# Tuning a minibinder against the cysteine protease Prp

The binder covers a largely helical face of Prp, the ribosomal processing cysteine protease of *Candidatus* Hepatoplasma crinochetorum. Much of this surface is made of leucines, isoleucines, alanines and glycines, with polar side chains scattered among them. The 76-residue minibinder met it with its second and third helices and the loop between them. No binding was measured, and every structure and outcome here is a computed prediction.

Target sequence: MIFINFYKNKQQEFIKFKIKGHADLNKDDLKNKLICAGCSAIIFGTVNSLDNLDHNNCQILIKDNLIEINILKITIQNQILLKGLYYSLSTLQEDNYDNIKIKIG

Starting binder: SLEEEFERLEEEFRRLAQELDPERVGPLAAGILRAISGQFETARAAAGPPPLRYPPPLIEIYAEALDVIEEIYRRS

Folding the sequences together gives this model.
Amino acid sequence: MIFINFYKNKQQEFIKFKIKGHADLNKDDLKNKLICAGCSAIIFGTVNSLDNLDHNNCQILIKDNLIEINILKITIQNQILLKGLYYSLSTLQEDNYDNIKIKIG
Amino acid sequence: SLEEEFERLEEEFRRLAQELDPERVGPLAAGILRAISGQFETARAAAGPPPLRYPPPLIEIYAEALDVIEEIYRRS
């Protein structure tokens, strides 16, 4: 089970993203590989963009089964990127509710 | 260079998004293609034109995602 949390401040701006867990519940089949590869691509693509475009305003923590993005200062760049991340993961969740849960807050 | 490798991957994702029939590969693969293609467009909008900096692990992650999607298409 993959658990994804987005956090917003009072102004409805994204201030934190957190993902924990793994999608591999049963076996190594093509669907599970796609979920893992797709999530990794989407999340690490966003991390790479934040690191290249807004490095000084974001704090990123990457561990074995946890990735965390903390927004230190709100910018146009990081809000566009986190909004993109939210929509990308929401699209992926629509057909995978058994494996992916997304919450705000 | 890492930038050249990443630009090739971006082009391949864009090509597949145009070529793949969503009915054949399924909504999950189609959704991932659209999401990754959208990330390239979002990054360009935030930064403007190149150069972009990409760490080597990201290139491997994207290449793996591309491989899995192509395998699904080949089997469909």
């Amino acid at each position: 089970m993959i658990f994804i949390n987005f956090y917003k401040n009072k102004q409805q701006e994204f201030i934190k993203f957190k993902i924990k867990g793994h999608a591999d519940l049963n076996k190594d089949d093509l669907k599970n590989k796609l979920i893992c590869a797709g999530c990794s691509a989407i999340i690490f693509g966003t991390v790479n963009s934040l690191d290249n475009l807004d490095h000084n305003n974001c704090q990123i923590l990457i561990k074995d089964n946890l990735i965390e993005i903390n927004i230190l200062k709100i910018t146009i760049q990081n809000q566009i990127l986190l909004k993109g991340l939210y929509y990308s993961l929401s699209t992926l969740q629509e057909d995978n509710y058994d494996n992916i849960k997304i919450k705000i807050g | 260079s890492l930038e050249e490798e990443f630009e090739r991957l971006e082009e391949e994702f864009r090509r597949l998004a145009q070529e793949l029939d969503p009915e054949r590969v399924g909504p999950l693969a189609a959704g991932i293609l659209r999401a990754i293609s959208g990330q390239f467009e979002t990054a360009r909008a935030a930064a403007g034109p190149p150069p972009l900096r990409y760490p080597p692990p990201l290139i491997e992650i994207y290449a793996e995602a591309l491989d899995v999607i192509e395998e699904i298409y080949r089997r469909s």

Each mutant was built on the running best and compared with it. All mutations are in the binder, and residues are numbered along their own chains.

## A29S + V68T

This mutant ranked about the same as the starting design, which was kept. In helix 2, S29 only grazed target L34, as the alanine had. In helix 3, T68 lay against target K33 and L34 just as valine did, probably because the two side chains share a branched shape.

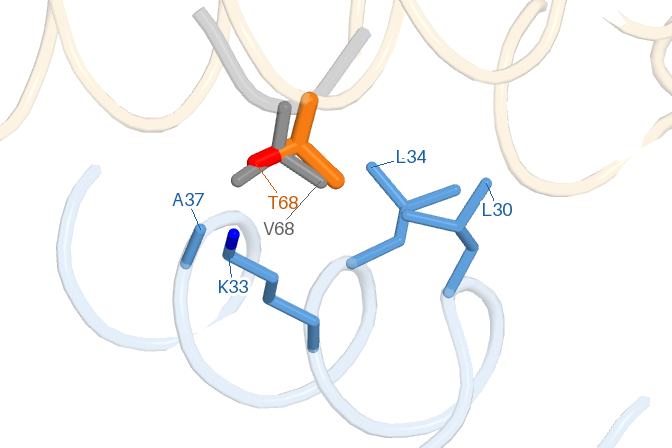
V68T beside target L30, K33, L34 and A37, with the old side chain gray, the new one orange and the target's residues blue. The close-ups each come from a single predicted structure, whose polar contacts are dashed; the discussion ignores those that don't recur across predictions.

## Y54Q + I69V

The pair ranked worse, and the model could not place the binder reliably. Y54, in the loop, had rested on target N48, and I69, in helix 3, on target L34. Both mutations removed nonpolar bulk, and either could be responsible.

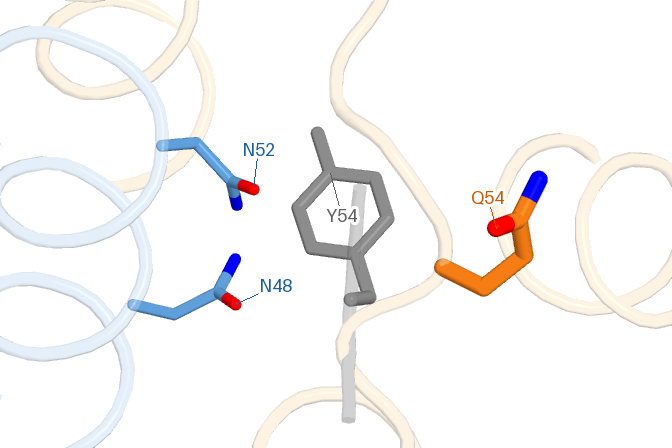
Y54Q near target N48 and N52, with the mutant laid onto the earlier design's pose.

## L28H + A35L

These helix 2 mutations ranked worse, leaving the binding mode uncertain. L28 had sat among target K31, L34, L92 and N96, and A35 against target I42 and S88. Histidine may be too polar for the first site, or leucine too large for the second.

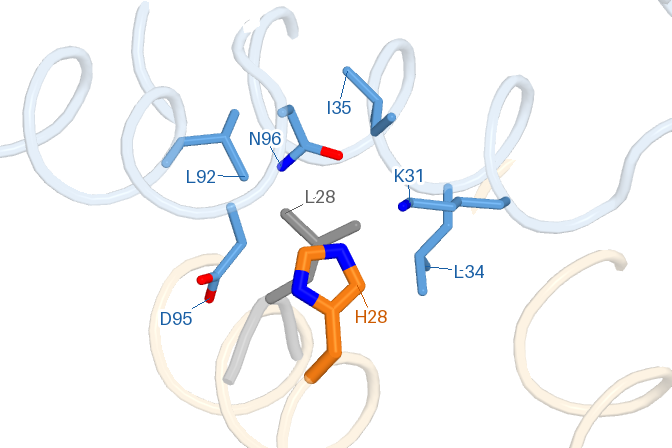
L28H among target K31, L34, I35, L92, D95 and N96.

## A35F + I61W + E71M

The triple mutant ranked worse and gave no dependable complex. Besides enlarging A35, it put tryptophan where I61 had fitted against target S40, A41 and F44, and replaced the glutamate next to target L30. Crowding by the new rings is plausible, though no single mutation can be blamed.

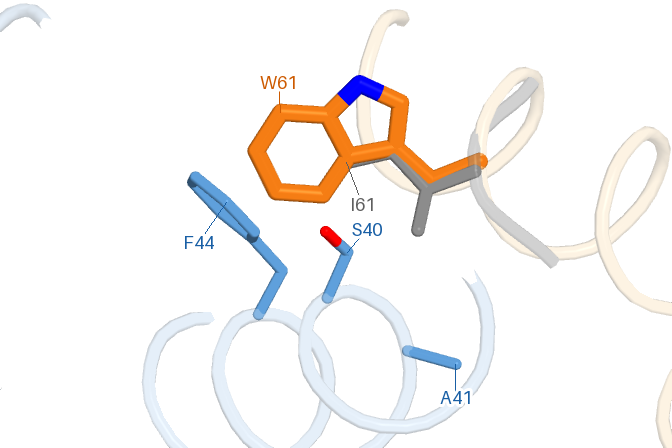
I61W by target S40, A41 and F44, superposed on the earlier design's pose.

## I36L + A46M + Y62L

This combination ranked worse, with no trustworthy placement. I36 and Y62 had converged on target A41 from different helices, while A46 only brushed target L53 and Q77. Reshaping both partners of A41 may have spoiled the fit, but the effects cannot be separated.

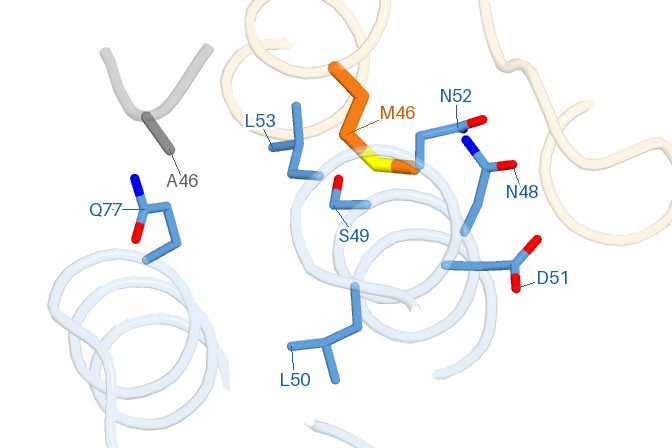
A46M near target N48, S49, N52, L53 and Q77, overlaid on the earlier design's pose.

## P57L

P57L ranked far better and became the running best. The proline, early in helix 3, had made no consistent contact, whereas leucine reached target F44. Covering an aromatic ring with an aliphatic side chain is a likely source of the gain, although removing proline may also have changed how the helix begins. Target G45 meanwhile traded its contact with binder L58 for one with binder Q39.

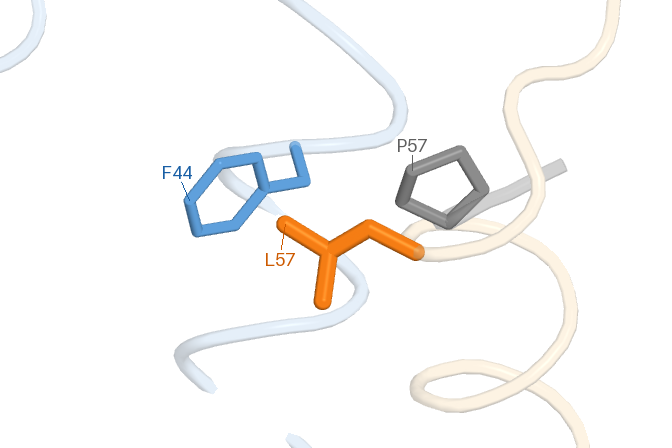
P57L next to target F44.

## Q39D + A65L

Together these ranked far worse. Q39, in helix 2, had lain against target I42 and G45 and hydrogen-bonded to target T46 and the I42 backbone. The shorter aspartate gave all this up for a hydrogen bond to target S88. In helix 3, L65 kept alanine's contact with target A37 and added G38. I suspect the lost glutamine bonds, but the leucine may also have been too bulky.

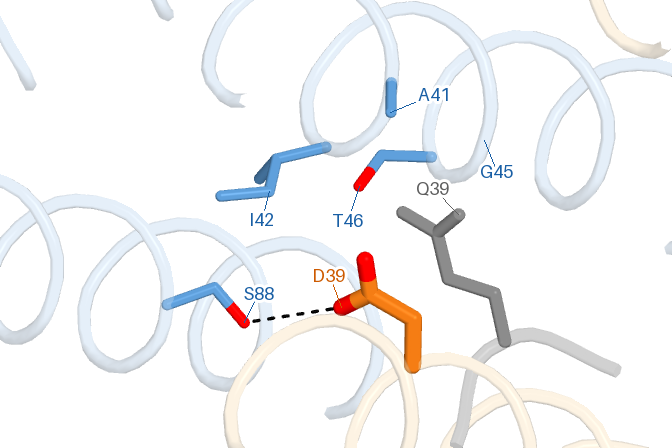
Q39D with target A41, I42, G45, T46 and S88.

## E23R + T42I + A65T

This mutant ranked far better, and all three mutations were carried forward. T65 hydrogen-bonded to the backbone of target A37, where alanine had offered only nonpolar contact. Binder I42, in helix 2, settled on target I80, whereas the threonine had by then only skimmed target L81. Position 23, in a loop, had no lasting contact before or after.

Elsewhere, binder L52 gained target S49 and L53 and binder E64 gained A37, while a few contacts lapsed, including binder I61 with target F44. The new hydrogen bond and hydrophobic contact are both reasonable explanations, but neither was tested alone.

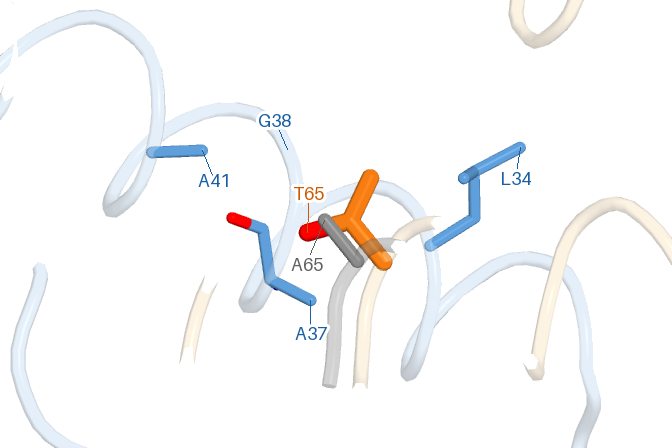
A65T beside target L34, A37, G38 and A41.

## L28F + L58G

The double mutant ranked far worse, and its position on the target was unresolved. L28 had been nestled against target L34, I35 and L92, where a rigid ring may not fit. Glycine removed the side chain that covered target F44, G45 and N48, and it tends to destabilize helices too.

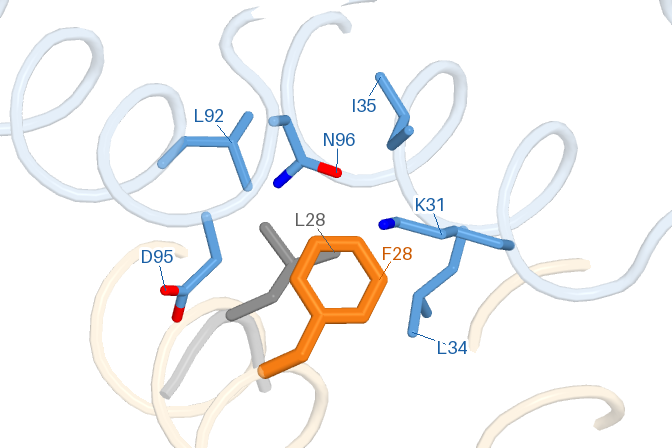
L28F among target K31, L34, I35, L92, D95 and N96.

## L28K + L58V

This pair also ranked far worse, without a convincing docked structure. Lysine brought a charge to the nonpolar patch around target L34, I35 and L92, and valine shortened the reach toward target F44. Both leucines look valuable, although neither was ever changed by itself.

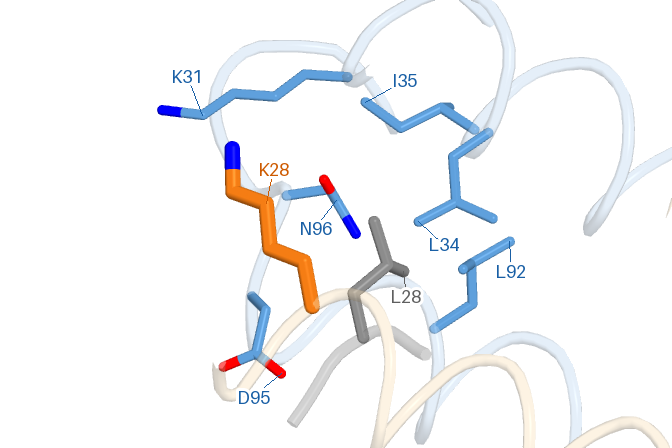
L28K with target K31, L34, I35, L92, D95 and N96.

## P27K

The ranking was essentially unchanged, so proline stayed. P27, in helix 2, had leaned on target D95, and lysine hardly reached it. Despite the opposite charges, no salt bridge appeared.

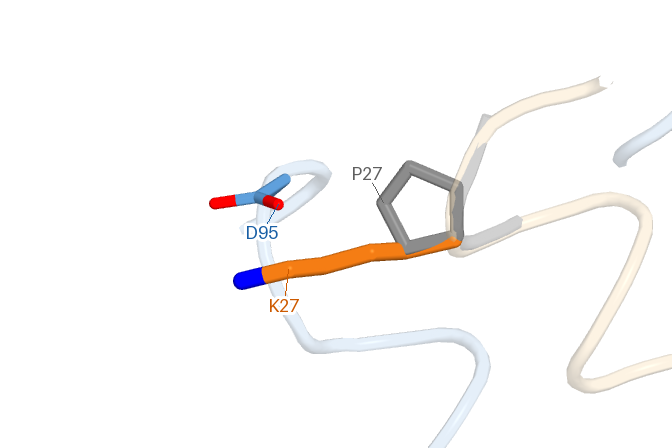
P27K near target D95.

## A29R

On its own, A29R ranked far worse, and the model lost confidence in the complex. Alanine's glancing contact with target L34 does not explain so large an effect. Since serine was tolerated earlier, the position may have room only for a small residue.

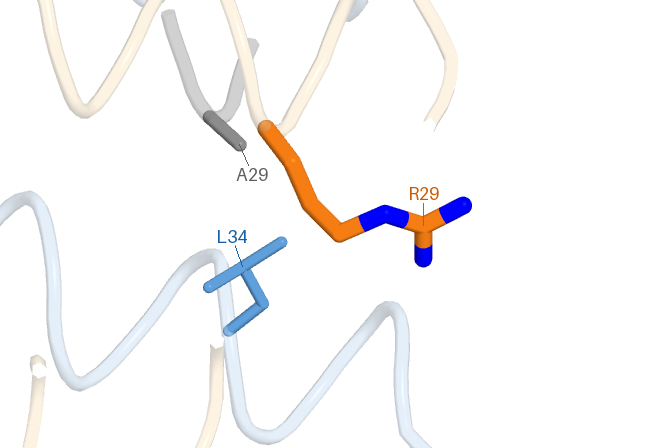
A29R beside target L34.

## Q39M

Methionine here ranked far worse and yielded no reliable arrangement. It is roughly as long as glutamine but lacks the amide that bonded to target T46 and the backbone of target I42. Taken with the aspartate mutant, this suggests that the site needs both reach and hydrogen bonding.

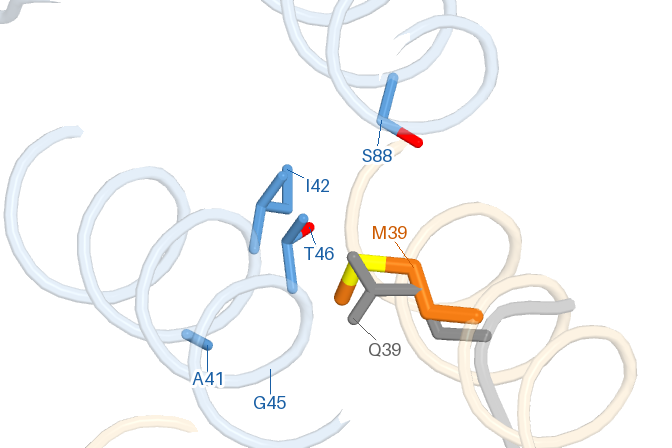
Q39M with target A41, I42, G45, T46 and S88.

## Y54E

Y54E ranked far worse. Tyrosine and glutamate each made only marginal contact with target N48, so the direct interaction explains little. Binder L52, however, lost target S49 and L53, even as binder L57 and I61 regained target F44. The tyrosine may help shape the loop, which would also fit the earlier glutamine mutant.

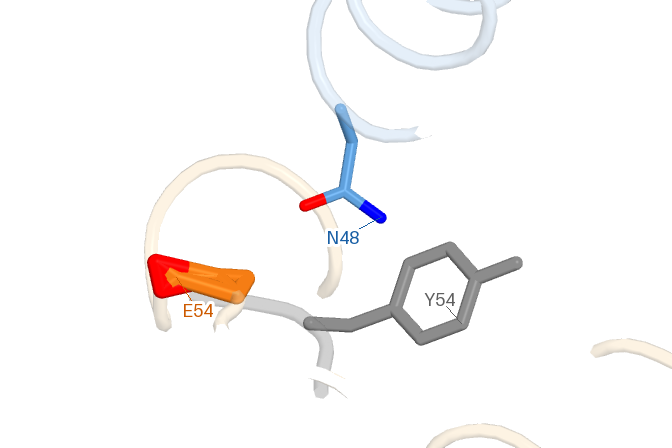
Y54E near target N48.

## A35D

This mutant ranked far worse. Aspartate stayed against target I42 and turned alanine's contact with target S88 into a hydrogen bond. But binder Q39 lost its bond to target T46 and its packing against I42, and binder L28 left target I35. New contacts at target F44 and G45 did not compensate. As the leucine and phenylalanine mutants had hinted, there seems to be little space here, and burying a charge would add to the cost.

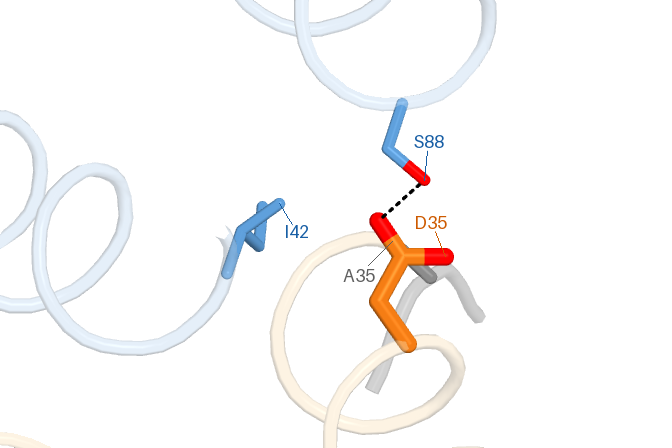
A35D between target I42 and S88.

## I69P

Proline at 69 ranked far worse, with no clear binding mode. It replaced an isoleucine that rested on target L34, and probably also distorted helix 3, since proline cannot donate a backbone hydrogen bond.

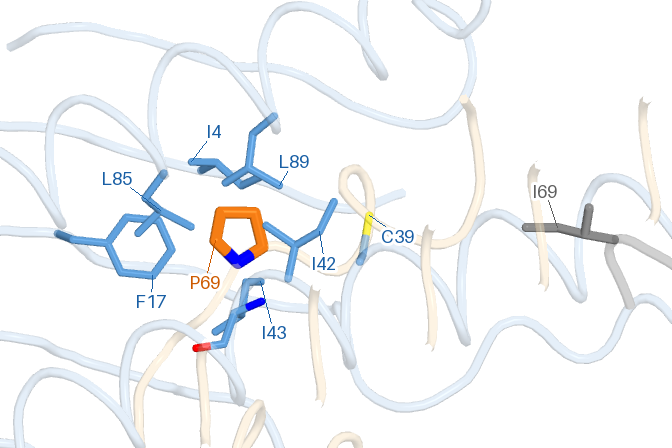
I69P, laid onto the earlier design's pose, with target residues including C39, I42, I43, L85 and L89.

## A46L + R53S

The pair ranked better and became the running best. A46, in helix 2, had touched only target L53, while leucine spanned target L53, I80 and L81. In the loop, S53 kept arginine's hydrogen bond to target N48, which uses the binder's backbone. Fuller hydrophobic packing is the likelier cause, though it was not isolated. Methionine at 46 had ranked worse, but alongside two other mutations and in an earlier design.

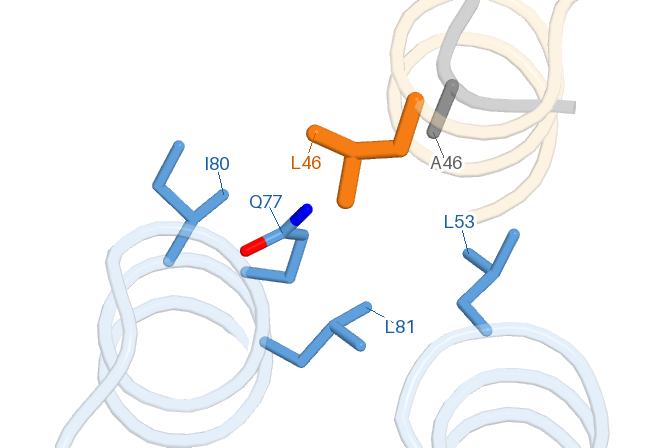
A46L against target L53, Q77, I80 and L81.

## What Prp wants from a binder

The best design carried E23R + T42I + A46L + R53S + P57L + A65T. It ranked far better than the start, with a confidently predicted interface.

Final binder: SLEEEFERLEEEFRRLAQELDPRRVGPLAAGILRAISGQFEIARALAGPPPLSYPPLLIEIYAETLDVIEEIYRRS

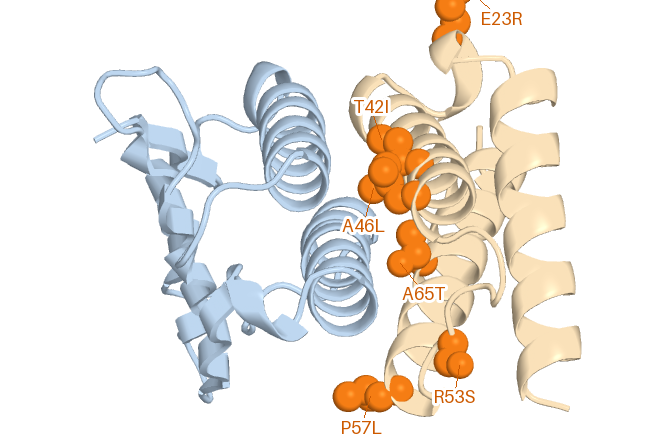
The whole final complex, with the target pale blue, the binder pale orange and the side chains that differ from the start as orange spheres.

The predictions favor aliphatic side chains over the target's nonpolar patches. Binder L28, I32 and I69 gather around target L34, binder L58 covers target F44, and binder L46 and L52 meet target L53, with L46 also reaching I80 and L81. Leucine at binder position 57 gave the one large gain from a single mutation, although its contact with F44 did not persist in the final model.

The favored polar contacts are specific: binder Q39 to target T46 and the I42 backbone, binder T65 to the target A37 backbone, and the backbone of binder residue 53 to target N48.

The predictions also favor keeping binder positions 29 and 35 small and retaining Y54, despite its slight contact. They argue against charge at 29, 35 and 54, losing the amide at 39, and proline within helix 3, and more tentatively against replacing L28 or L58. A new hydrogen bond was no guarantee of improvement, since both aspartates that reached target S88 came with the loss of the bond from binder position 39 to target T46.